# Designing a nanobody against a Microbacteriaceae nucleotidyltransferase domain-containing protein

The target is the nucleotidyltransferase domain-containing protein from Microbacteriaceae, and the binder is a nanobody. Residues are numbered sequentially along each chain shown.

Target sequence: MAVGRYATSLDDVRARFVDHPDFAASTTRAAIWDDWTKATEVLRRVVPVASVWLGGSFTSTKVQAGDLDCLYWLDSADVASAQLSGDAANNILSVFANNLLKKPPFELNLDTFTASWRSIPEPHLGDALDWKYYRDRGHWDDWWQRRRTPLTEAGGTPARLDSLPRRGYLEVVIDGFAE

Starting nanobody sequence: QVQLQESGGGLVMTGGSLRLSCAVSGRIDSSIYLAWFRQAPGKEREFVSGMRWSKDSTYSADSVKDRFTISRDKTKNTVYLQMNSLKPEDTAVYYCAAMNIFNMGSATTESNYDYWGQGTQVTVSS

The two are predicted to dock like this:
Amino acid sequence: MAVGRYATSLDDVRARFVDHPDFAASTTRAAIWDDWTKATEVLRRVVPVASVWLGGSFTSTKVQAGDLDCLYWLDSADVASAQLSGDAANNILSVFANNLLKKPPFELNLDTFTASWRSIPEPHLGDALDWKYYRDRGHWDDWWQRRRTPLTEAGGTPARLDSLPRRGYLEVVIDGFAE
Amino acid sequence: QVQLQESGGGLVMTGGSLRLSCAVSGRIDSSIYLAWFRQAPGKEREFVSGMRWSKDSTYSADSVKDRFTISRDKTKNTVYLQMNSLKPEDTAVYYCAAMNIFNMGSATTESNYDYWGQGTQVTVSS
């Protein structure tokens, strides 16, 4: 997949990376997708999920995908509202933000991250949190465009090629942003 | 809709061993987490050991991790608790419990478990 962020749908992701003939021998991909779908629905019960960025071995040509990497974009206002609603919502937010689904008792093949979108109608007047949003967006865009070399995957010292933008990633709009 | 039934409790001497069984029926899929809890007289129910139905990894409370082992047999739809080197403080009613991991709660918190067996008594005498 060429460098860039590619808008797509959940149905297209499933068709291309689970149900496609290229992955007919996969023993991992259907379970990863089903677990991601269930986990995402749990998060959506406590906060709208505006969009997701999808990466990891799931979006590669590997027949046996190891994991699905998912960055959840959340409106900062919706996060604040969810945090005020009680401990159950805060616990669920924490599980996703701290990547706990890969750990016991869950042990899912999912790496989850959350990021907060902020409304900044006047970018030149942004505060520290507004600039954190810009930094985080740039960080994740850069991170999802990297492909680690086989040497670095084997524990070797990272080099320039490990940092070059040389793969694309997917975006799916889920609930969108409120207008 | 998971049904659980424990068996294998009884009286055993200090230092002895006992194996508890939990028959599991109903809708069992990859999202089910199974655990043993116990309740000693006058105490709150506490987590003992747990595992996912679909995974081999296990987790046990520190007080029992070197002596107790959870396992399951998918062909018999049964979860086991092997208890070795038993002590009088292990005397309790032992419960089999199940939860859906997508409730996103702690595996050690009893209120996260929706399905419970009736319990089986284990008594460890000196």

Every structure and every binding outcome below comes from computer prediction; nothing was measured in a laboratory.

## CDR3 in the helical pocket

Round 1 makes four edits to the starting nanobody, the first parent: Ser31→Asp in CDR1 + Arg52→Lys in CDR2 + Met104→Phe and Glu110→Ala in CDR3. Met104 sits in a pocket formed by the target's Ala39, Val42, Ile92, Phe96, Leu101 and Phe106, and its backbone hydrogen-bonds to the target's Asn91. The side chain of Arg52 hydrogen-bonds to the backbone of the target's Phe106 and Glu107 and packs against Pro105. Ser31 and Glu110 have no lasting contact with the target.

The variant is predicted to bind better and becomes the parent. Phe104 gains the target's Val95 but gives up Ala39 and the bond to Asn91. Asp31 forms a salt bridge with the target's Lys38, despite sitting near the like-charged Asp35. Lys52 keeps only the bond to the Phe106 backbone, and Ala110 touches nothing. A nonpolar aromatic ring probably suits this greasy pocket, but with four edits made together, none can be credited alone.

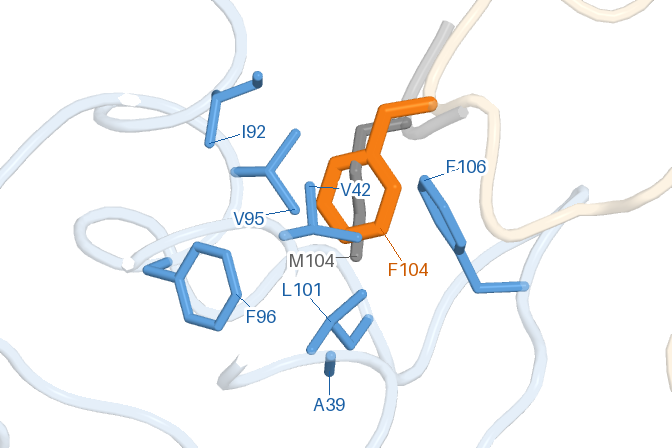
Close-up of Met104→Phe, with the old side chain in gray, the new one in orange, and the target's Ala39, Val42, Ile92, Val95, Phe96, Leu101 and Phe106 in blue. In every panel, a dashed line is a polar contact in that particular model; the text follows the consensus of the predictions, so the two can differ.

## CDR1 beside the proline loop

Round 2 makes one edit, Tyr33→Asp. In the parent, this CDR1 tyrosine lies against the target's Pro105.

Predicted binding is far weaker, and the parent stays. The model no longer places the nanobody with confidence, so there are no new contacts to read. Swapping an aromatic ring for a small charged group likely removes the nonpolar surface that proline favors.

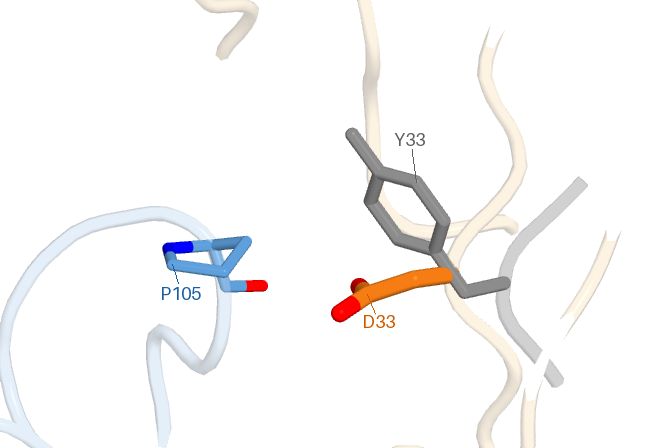
Close-up of Tyr33→Asp beside the target's Pro105.

Round 3 combines Tyr33→Trp + Ser57→Asn + Phe102→Leu + Phe104→Gln. Tyr33 rests on the target's Pro105, Ser57 hydrogen-bonds to Glu107, Phe102 covers Lys38, Ala39 and Leu108, and Phe104 fills the helical pocket.

This variant is predicted to bind far worse, so the parent is kept. Its placement is too uncertain to interpret. Polar Gln104 is a plausible poor match for a nonpolar pocket, though the edits cannot be separated.

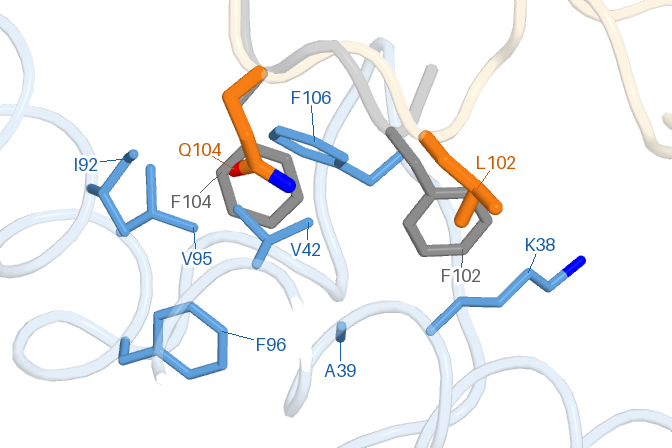
Phe104→Gln and Phe102→Leu laid onto the earlier design's pose, near the target's Lys38, Ala39, Val42, Ile92, Val95, Phe96 and Phe106.

## CDR2 and CDR3 around the target's Glu107

Round 4 tries Lys52→Met + Ser57→Lys + Phe102→His + Phe104→Met. The side chain of Lys52 hydrogen-bonds to the backbone of the target's Phe106, and Ser57 bonds to Glu107. Phe102 and Phe104 hold the aromatic contacts described above.

The combination is expected to reduce affinity greatly, and the parent remains. No reliable arrangement emerges for the four new residues. One likely cost is at position 52, where methionine has no charged amine to offer the loop.

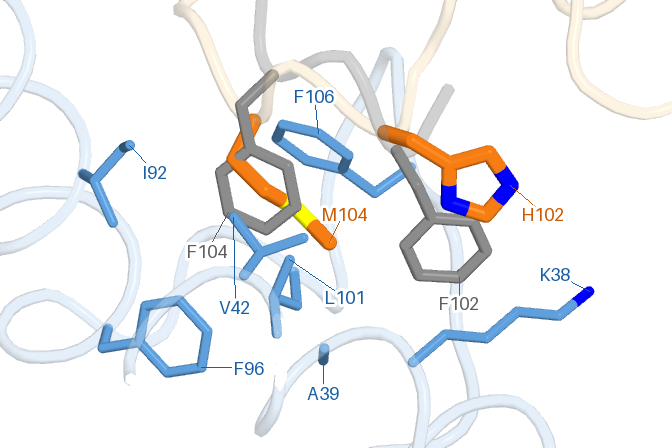
Close-up of Phe104→Met and Phe102→His, with the target's Lys38, Ala39, Val42, Ile92, Phe96, Leu101 and Phe106.

Round 5 brings together Lys55→Pro + Phe102→Leu + Phe104→Tyr + Ala107→Gly. Lys55 packs against the target's Glu107 and Ala107 against its Pro105, while the two phenylalanines cover the helices.

Here too the variant is predicted to bind far worse, leaving the parent unchanged. The predicted pose is not trustworthy enough to show what replaces the lost contacts. Tyr104 adds a polar hydroxyl in a nonpolar pocket, which may contribute, but the other three edits could matter as much.

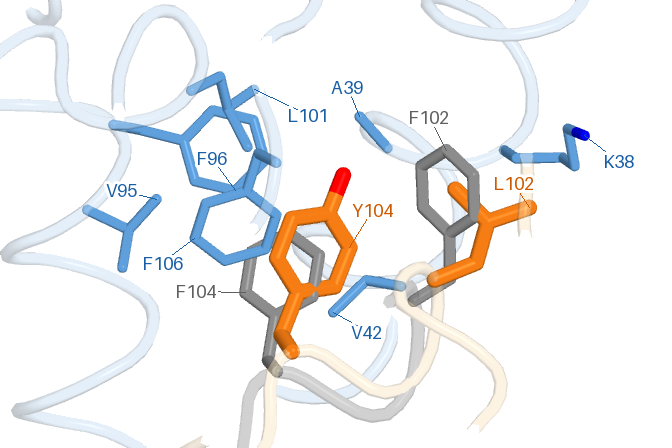
Phe104→Tyr and Phe102→Leu laid onto the earlier design's pose, near the target's Lys38, Ala39, Val42, Val95, Phe96, Leu101 and Phe106.

Round 6 applies Lys52→Arg + Lys55→Arg + Phe104→Met + Ala110→Ser. Two of these restore starting residues, Arg52 and Met104. Before the edits, Lys52 bonds to the Phe106 backbone, Lys55 packs on Glu107, Phe104 occupies the pocket, and Ala110 is free of the target.

Predicted binding is weaker, by a plain margin rather than a collapse, and the parent stays. Arg52 keeps its hydrogen bond, but Arg55 only grazes Glu107. Met104 regains Ala39 while losing Ile92 and Val95, and Ser110 touches nothing. A methionine chain probably covers this pocket less well than a phenyl ring, although the edits came as a group.

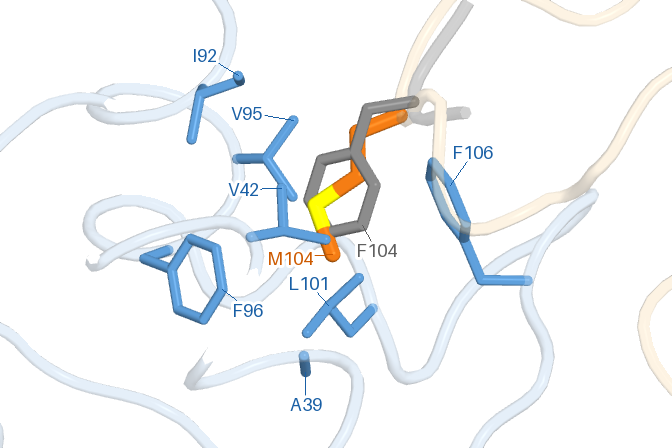
Close-up of Phe104→Met, with the target's Ala39, Val42, Ile92, Val95, Phe96, Leu101 and Phe106.

Round 7 joins Asp31→Asn + Tyr33→Arg + Ser57→Gln + Phe102→Leu. Asp31 holds the salt bridge to the target's Lys38, Tyr33 covers Pro105, Ser57 bonds to Glu107, and Phe102 packs on Lys38, Ala39 and Leu108.

The result is a much weaker predicted binder, and the parent is retained. The model cannot settle on a pose. Asn31 carries no charge and so cannot keep the salt bridge, one likely loss among several possible ones.

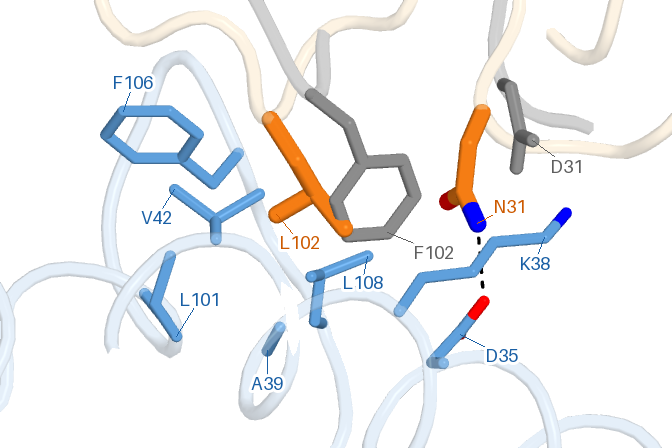
Close-up of Phe102→Leu and Asp31→Asn, with the target's Asp35, Lys38, Ala39, Val42, Leu101, Phe106 and Leu108.

Round 8 sets Ser57→Tyr + Ile101→Ser + Phe102→Lys + Phe104→Trp. Ile101 packs on the target's Phe106 and Leu108, next to the contacts of Phe102 and Phe104, and Ser57 bonds to Glu107.

Affinity is expected to fall sharply, so the parent carries on. Confidence in the pose is lost as well. Lys102 would place a positive charge where Phe102 meets the target's Lys38, a probable source of repulsion, but the round does not isolate it.

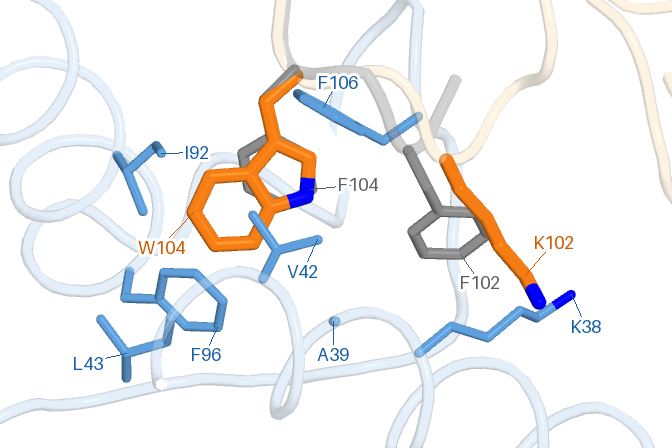
Phe104→Trp and Phe102→Lys laid onto the earlier design's pose, near the target's Lys38, Ala39, Val42, Leu43, Ile92, Phe96 and Phe106.

Round 9 edits the loop-facing side: Tyr33→Lys + Lys55→Arg + Ser57→Ile + Met99→Asn. Tyr33 and Met99 both pack on the target's Pro105, while Lys55 and Ser57 meet Glu107.

This variant is predicted to bind far worse, and the parent holds. Its interface cannot be read with any certainty. Ile57 has no polar group in its side chain to replace the serine's hydrogen bond to Glu107, which may be part of the problem.

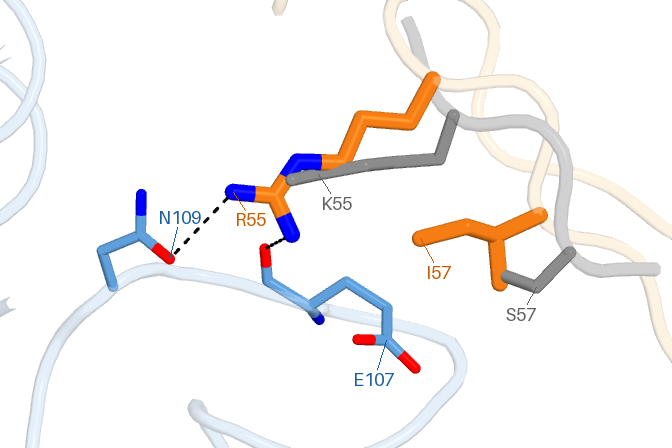
Close-up of Lys55→Arg and Ser57→Ile, with the target's Glu107 and Asn109.

Round 10 pairs two CDR2 edits with two in CDR3: Lys52→Arg + Lys55→Arg + Ile101→Val + Phe104→Leu. The old residues bond to the Phe106 backbone, pack on Glu107, cover Phe106 and Leu108, and fill the pocket, in that order.

Predicted binding is far weaker despite a readable pose, and the parent stays. Both arginines form salt bridges with the target's Asp35 and hydrogen bonds to the loop backbone, and Asp31 now packs on Lys38. Yet Val101 has only slight contact with Pro105 and Phe106, and Leu104 loses Val95 and Leu101. The added charge pairs apparently do not make up for the reduced nonpolar packing.

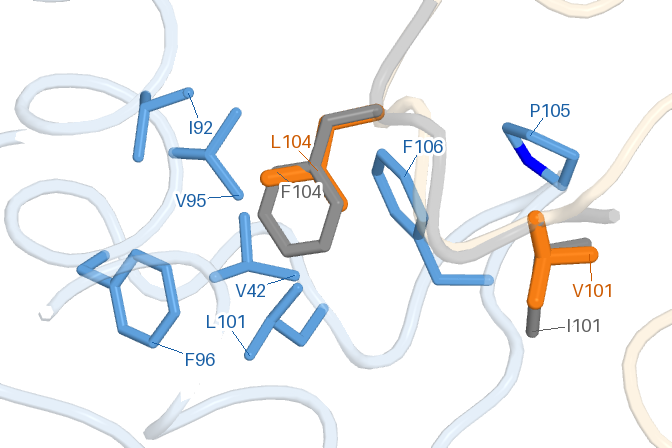
Close-up of Phe104→Leu and Ile101→Val, with the target's Val42, Ile92, Val95, Phe96, Leu101, Pro105 and Phe106.

## Positions away from the target surface

Round 11 changes one CDR1 residue, Asp29→Thr. Asp29 makes no lasting contact with the target.

Predicted affinity is essentially unchanged, and the parent is kept. Thr29 also stays clear of the target, which fits a position where charge has little influence on binding.

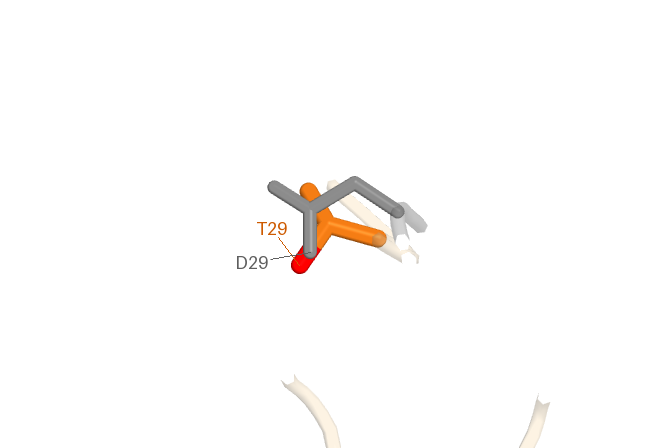
Close-up of Asp29→Thr, where no target residue is close enough to be drawn.

Round 12 is another single edit, Asn112→Asp, late in CDR3. Asn112 does not touch the target either.

This time the variant is predicted to bind far better, and it becomes the new parent. Asp112 itself still touches nothing on the target. The gains appear in CDR2: Lys52 now also packs on the target's Glu107, the Lys55 side chain hydrogen-bonds to the Glu107 backbone, and Tyr59 packs on Pro104. The effect is therefore probably indirect, but the contacts do not show how the new charge produces it.

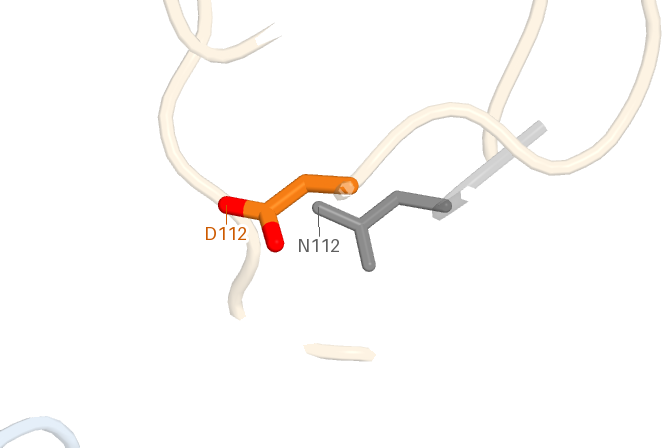
Close-up of Asn112→Asp, where no target residue is close enough to be drawn.

## CDR3 between the helices and the loop

Round 13 starts from the Asp112 parent with Ser57→Val + Phe102→Tyr + Phe104→Tyr + Gly105→Val. Phe102 now reaches the target's Val42 as well as Lys38, Ala39 and Leu108, and the Phe104 backbone hydrogen-bonds to Asn91. Gly105 skims Pro105 and Phe106, and Ser57 bonds to Glu107.

The variant is predicted to bind far worse, and the parent remains. No dependable pose is available. Val105 adds bulk where glycine has no side chain, a plausible clash that this combination cannot prove.

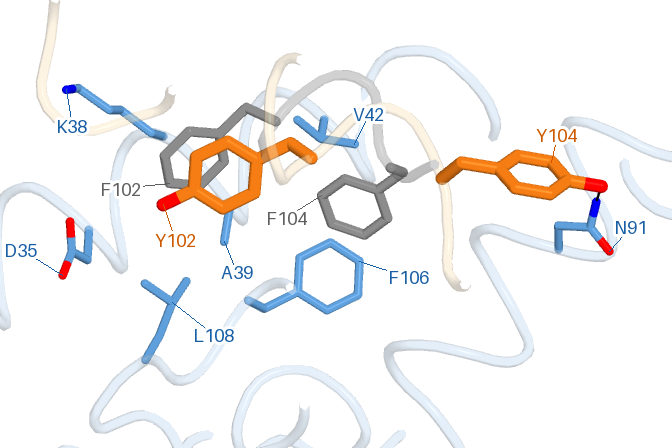
Close-up of Phe102→Tyr and Phe104→Tyr, with the target's Asp35, Lys38, Ala39, Val42, Asn91, Phe106 and Leu108.

Round 14 isolates the pocket residue with Phe104→Pro. Phe104 packs on the target's Val42, Ile92, Val95, Phe96, Leu101 and Phe106, and its backbone bonds to Asn91.

Predicted binding is far weaker, and the parent stays. Pro104 keeps only Val42, Ile92 and Phe106. Tyr33 gains Pro104 of the target, Lys52 trades its packing on Phe106 for a bond to the Glu107 backbone, and the Phe102 backbone bonds to Arg45. The small proline ring likely leaves much of the pocket empty, and the contacts gained elsewhere do not compensate.

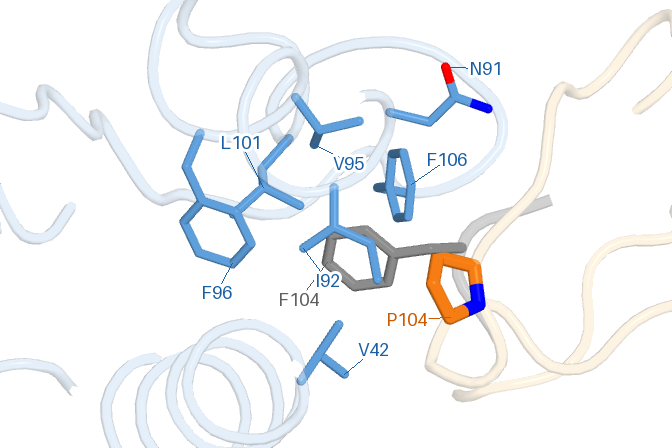
Close-up of Phe104→Pro, with the target's Val42, Asn91, Ile92, Val95, Phe96, Leu101 and Phe106.

Round 15 introduces two prolines: Asp31→Gln + Tyr33→Phe + Ile101→Pro + Gly105→Pro. Asp31 bridges to Lys38, Tyr33 covers Pro105, Ile101 packs on the target's Pro105 and Phe106, and Gly105 lies lightly against the same pair.

A large loss of affinity is expected, and the parent is unchanged. The binding arrangement becomes uncertain. Proline stiffens a backbone, so two in CDR3 may disturb the loop's shape, though the CDR1 edits may also contribute.

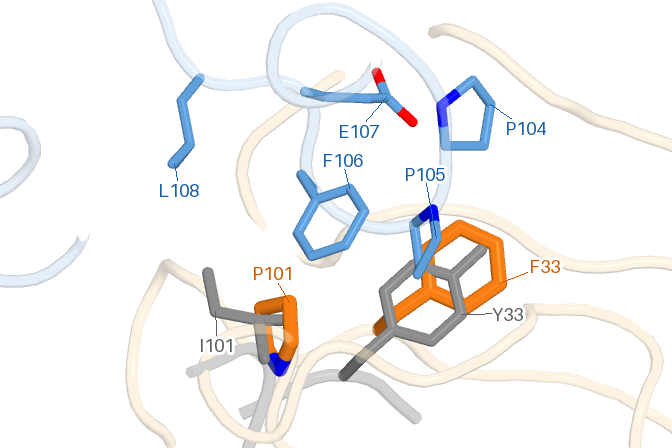
Close-up of Ile101→Pro and Tyr33→Phe, with the target's Pro104, Pro105, Phe106, Glu107 and Leu108.

Round 16 tests Ile101→Met alone. Ile101 packs on the target's Pro105 and Phe106.

The edit is predicted to bind far worse, and the parent is retained. Met101 keeps Phe106 but loses Pro105, and neighboring Phe102 loses Val42. A longer, more flexible side chain may fit less snugly here, yet these small contact losses only partly explain so large a drop.

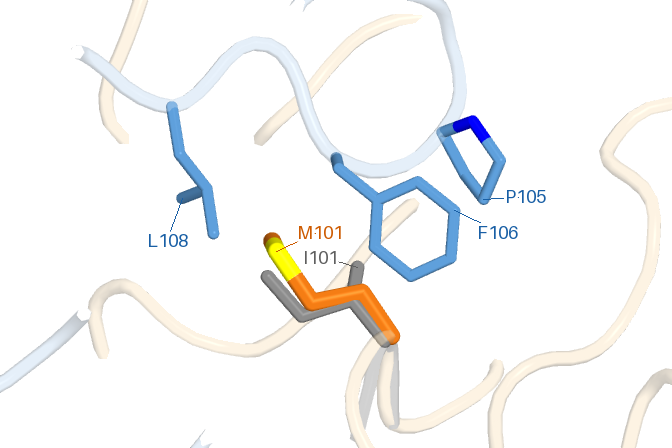
Close-up of Ile101→Met, with the target's Pro105, Phe106 and Leu108.

Round 17 places Tyr33→Trp + Lys55→Tyr + Phe102→Glu + Gly105→Phe. The residues replaced are the Pro105-facing tyrosine, the lysine bonded to the Glu107 backbone, the phenylalanine over Lys38, Ala39, Val42 and Leu108, and the glycine near Pro105 and Phe106.

Predicted binding is much weaker, and the parent is not replaced. The pose cannot be relied on. Charged Glu102 probably sits poorly against Ala39, Val42 and Leu108, even with Lys38 nearby, but it is one edit of four.

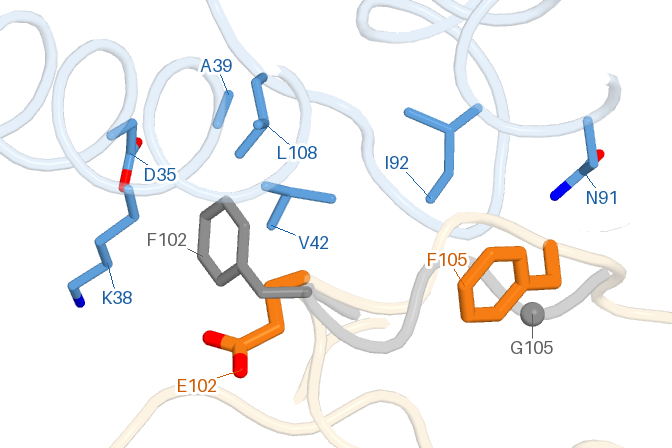
Phe102→Glu and Gly105→Phe laid onto the earlier design's pose, near the target's Asp35, Lys38, Ala39, Val42, Asn91, Ile92 and Leu108.

Round 18 combines Tyr33→Leu + Ser57→Gly + Phe102→Leu + Gly105→Leu. Tyr33 packs on the target's Pro105, Ser57 bonds to Glu107, Phe102 spans the helix and Leu108, and Gly105 stays close to the proline loop.

The variant is predicted to bind far worse, so the parent stands. The model gives no firm placement. Gly57 has no side chain with which to bond to Glu107, a likely but unisolated contribution.

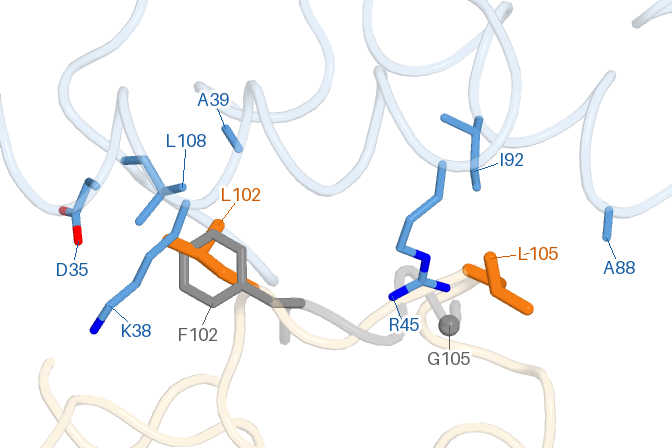
Close-up of Phe102→Leu and Gly105→Leu, with the target's Lys38, Ala39, Arg45, Ala88, Ile92 and Leu108.

## The best design

The best design is the parent from round 12. It carries Ser31→Asp + Arg52→Lys + Met104→Phe + Glu110→Ala + Asn112→Asp, and is predicted to bind far better than the starting nanobody.

Final nanobody sequence: QVQLQESGGGLVMTGGSLRLSCAVSGRIDSDIYLAWFRQAPGKEREFVSGMKWSKDSTYSADSVKDRFTISRDKTKNTVYLQMNSLKPEDTAVYYCAAMNIFNFGSATTASDYDYWGQGTQVTVSS

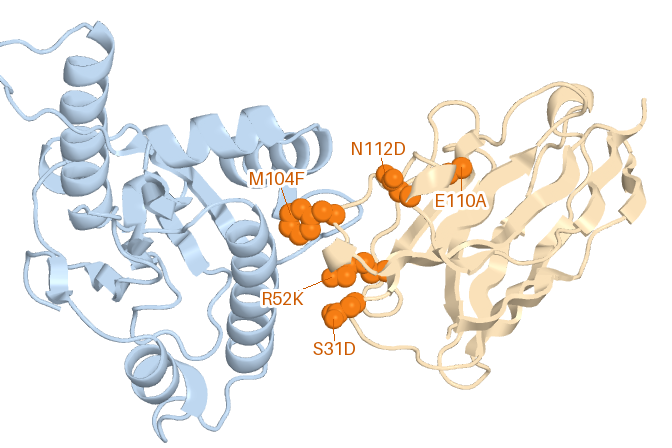
The whole final complex, with the target in pale blue, the nanobody in pale orange, and the side chains that differ from the start as orange spheres.

## What this target wants from a binder

The predictions favor a nonpolar CDR3 core. Position 104 fills the pocket of Val42, Ile92, Val95, Phe96, Leu101 and Phe106, and phenylalanine is the best residue tried there. Proline fails on its own; methionine, leucine, glutamine, tyrosine and tryptophan do worse only in company, so their individual costs are unknown. Position 101 favors isoleucine against Pro105 and Phe106, since methionine alone is predicted to be far worse. Phe102 and Gly105 are best kept, although their replacements were never tested alone.

Toward the loop, position 33 needs a nonpolar surface for Pro105. Tyrosine serves, and aspartate alone is strongly disfavored. In CDR2, Lys52, Lys55 and Ser57 supply hydrogen bonds to Phe106 and Glu107, and every group of edits that changes any of them is predicted to do worse, apart from the first round's Arg52→Lys. In CDR1, Asp31 offers a salt bridge to Lys38, a reasonable feature to keep though its own share is unproven.

The main things to avoid are polar or charged groups in the nonpolar pocket, and trading packing there for new salt bridges. Positions without direct contact still deserve single-edit tests: Asp29→Thr changes almost nothing, while Asn112→Asp gives a large predicted gain that the contacts do not fully explain.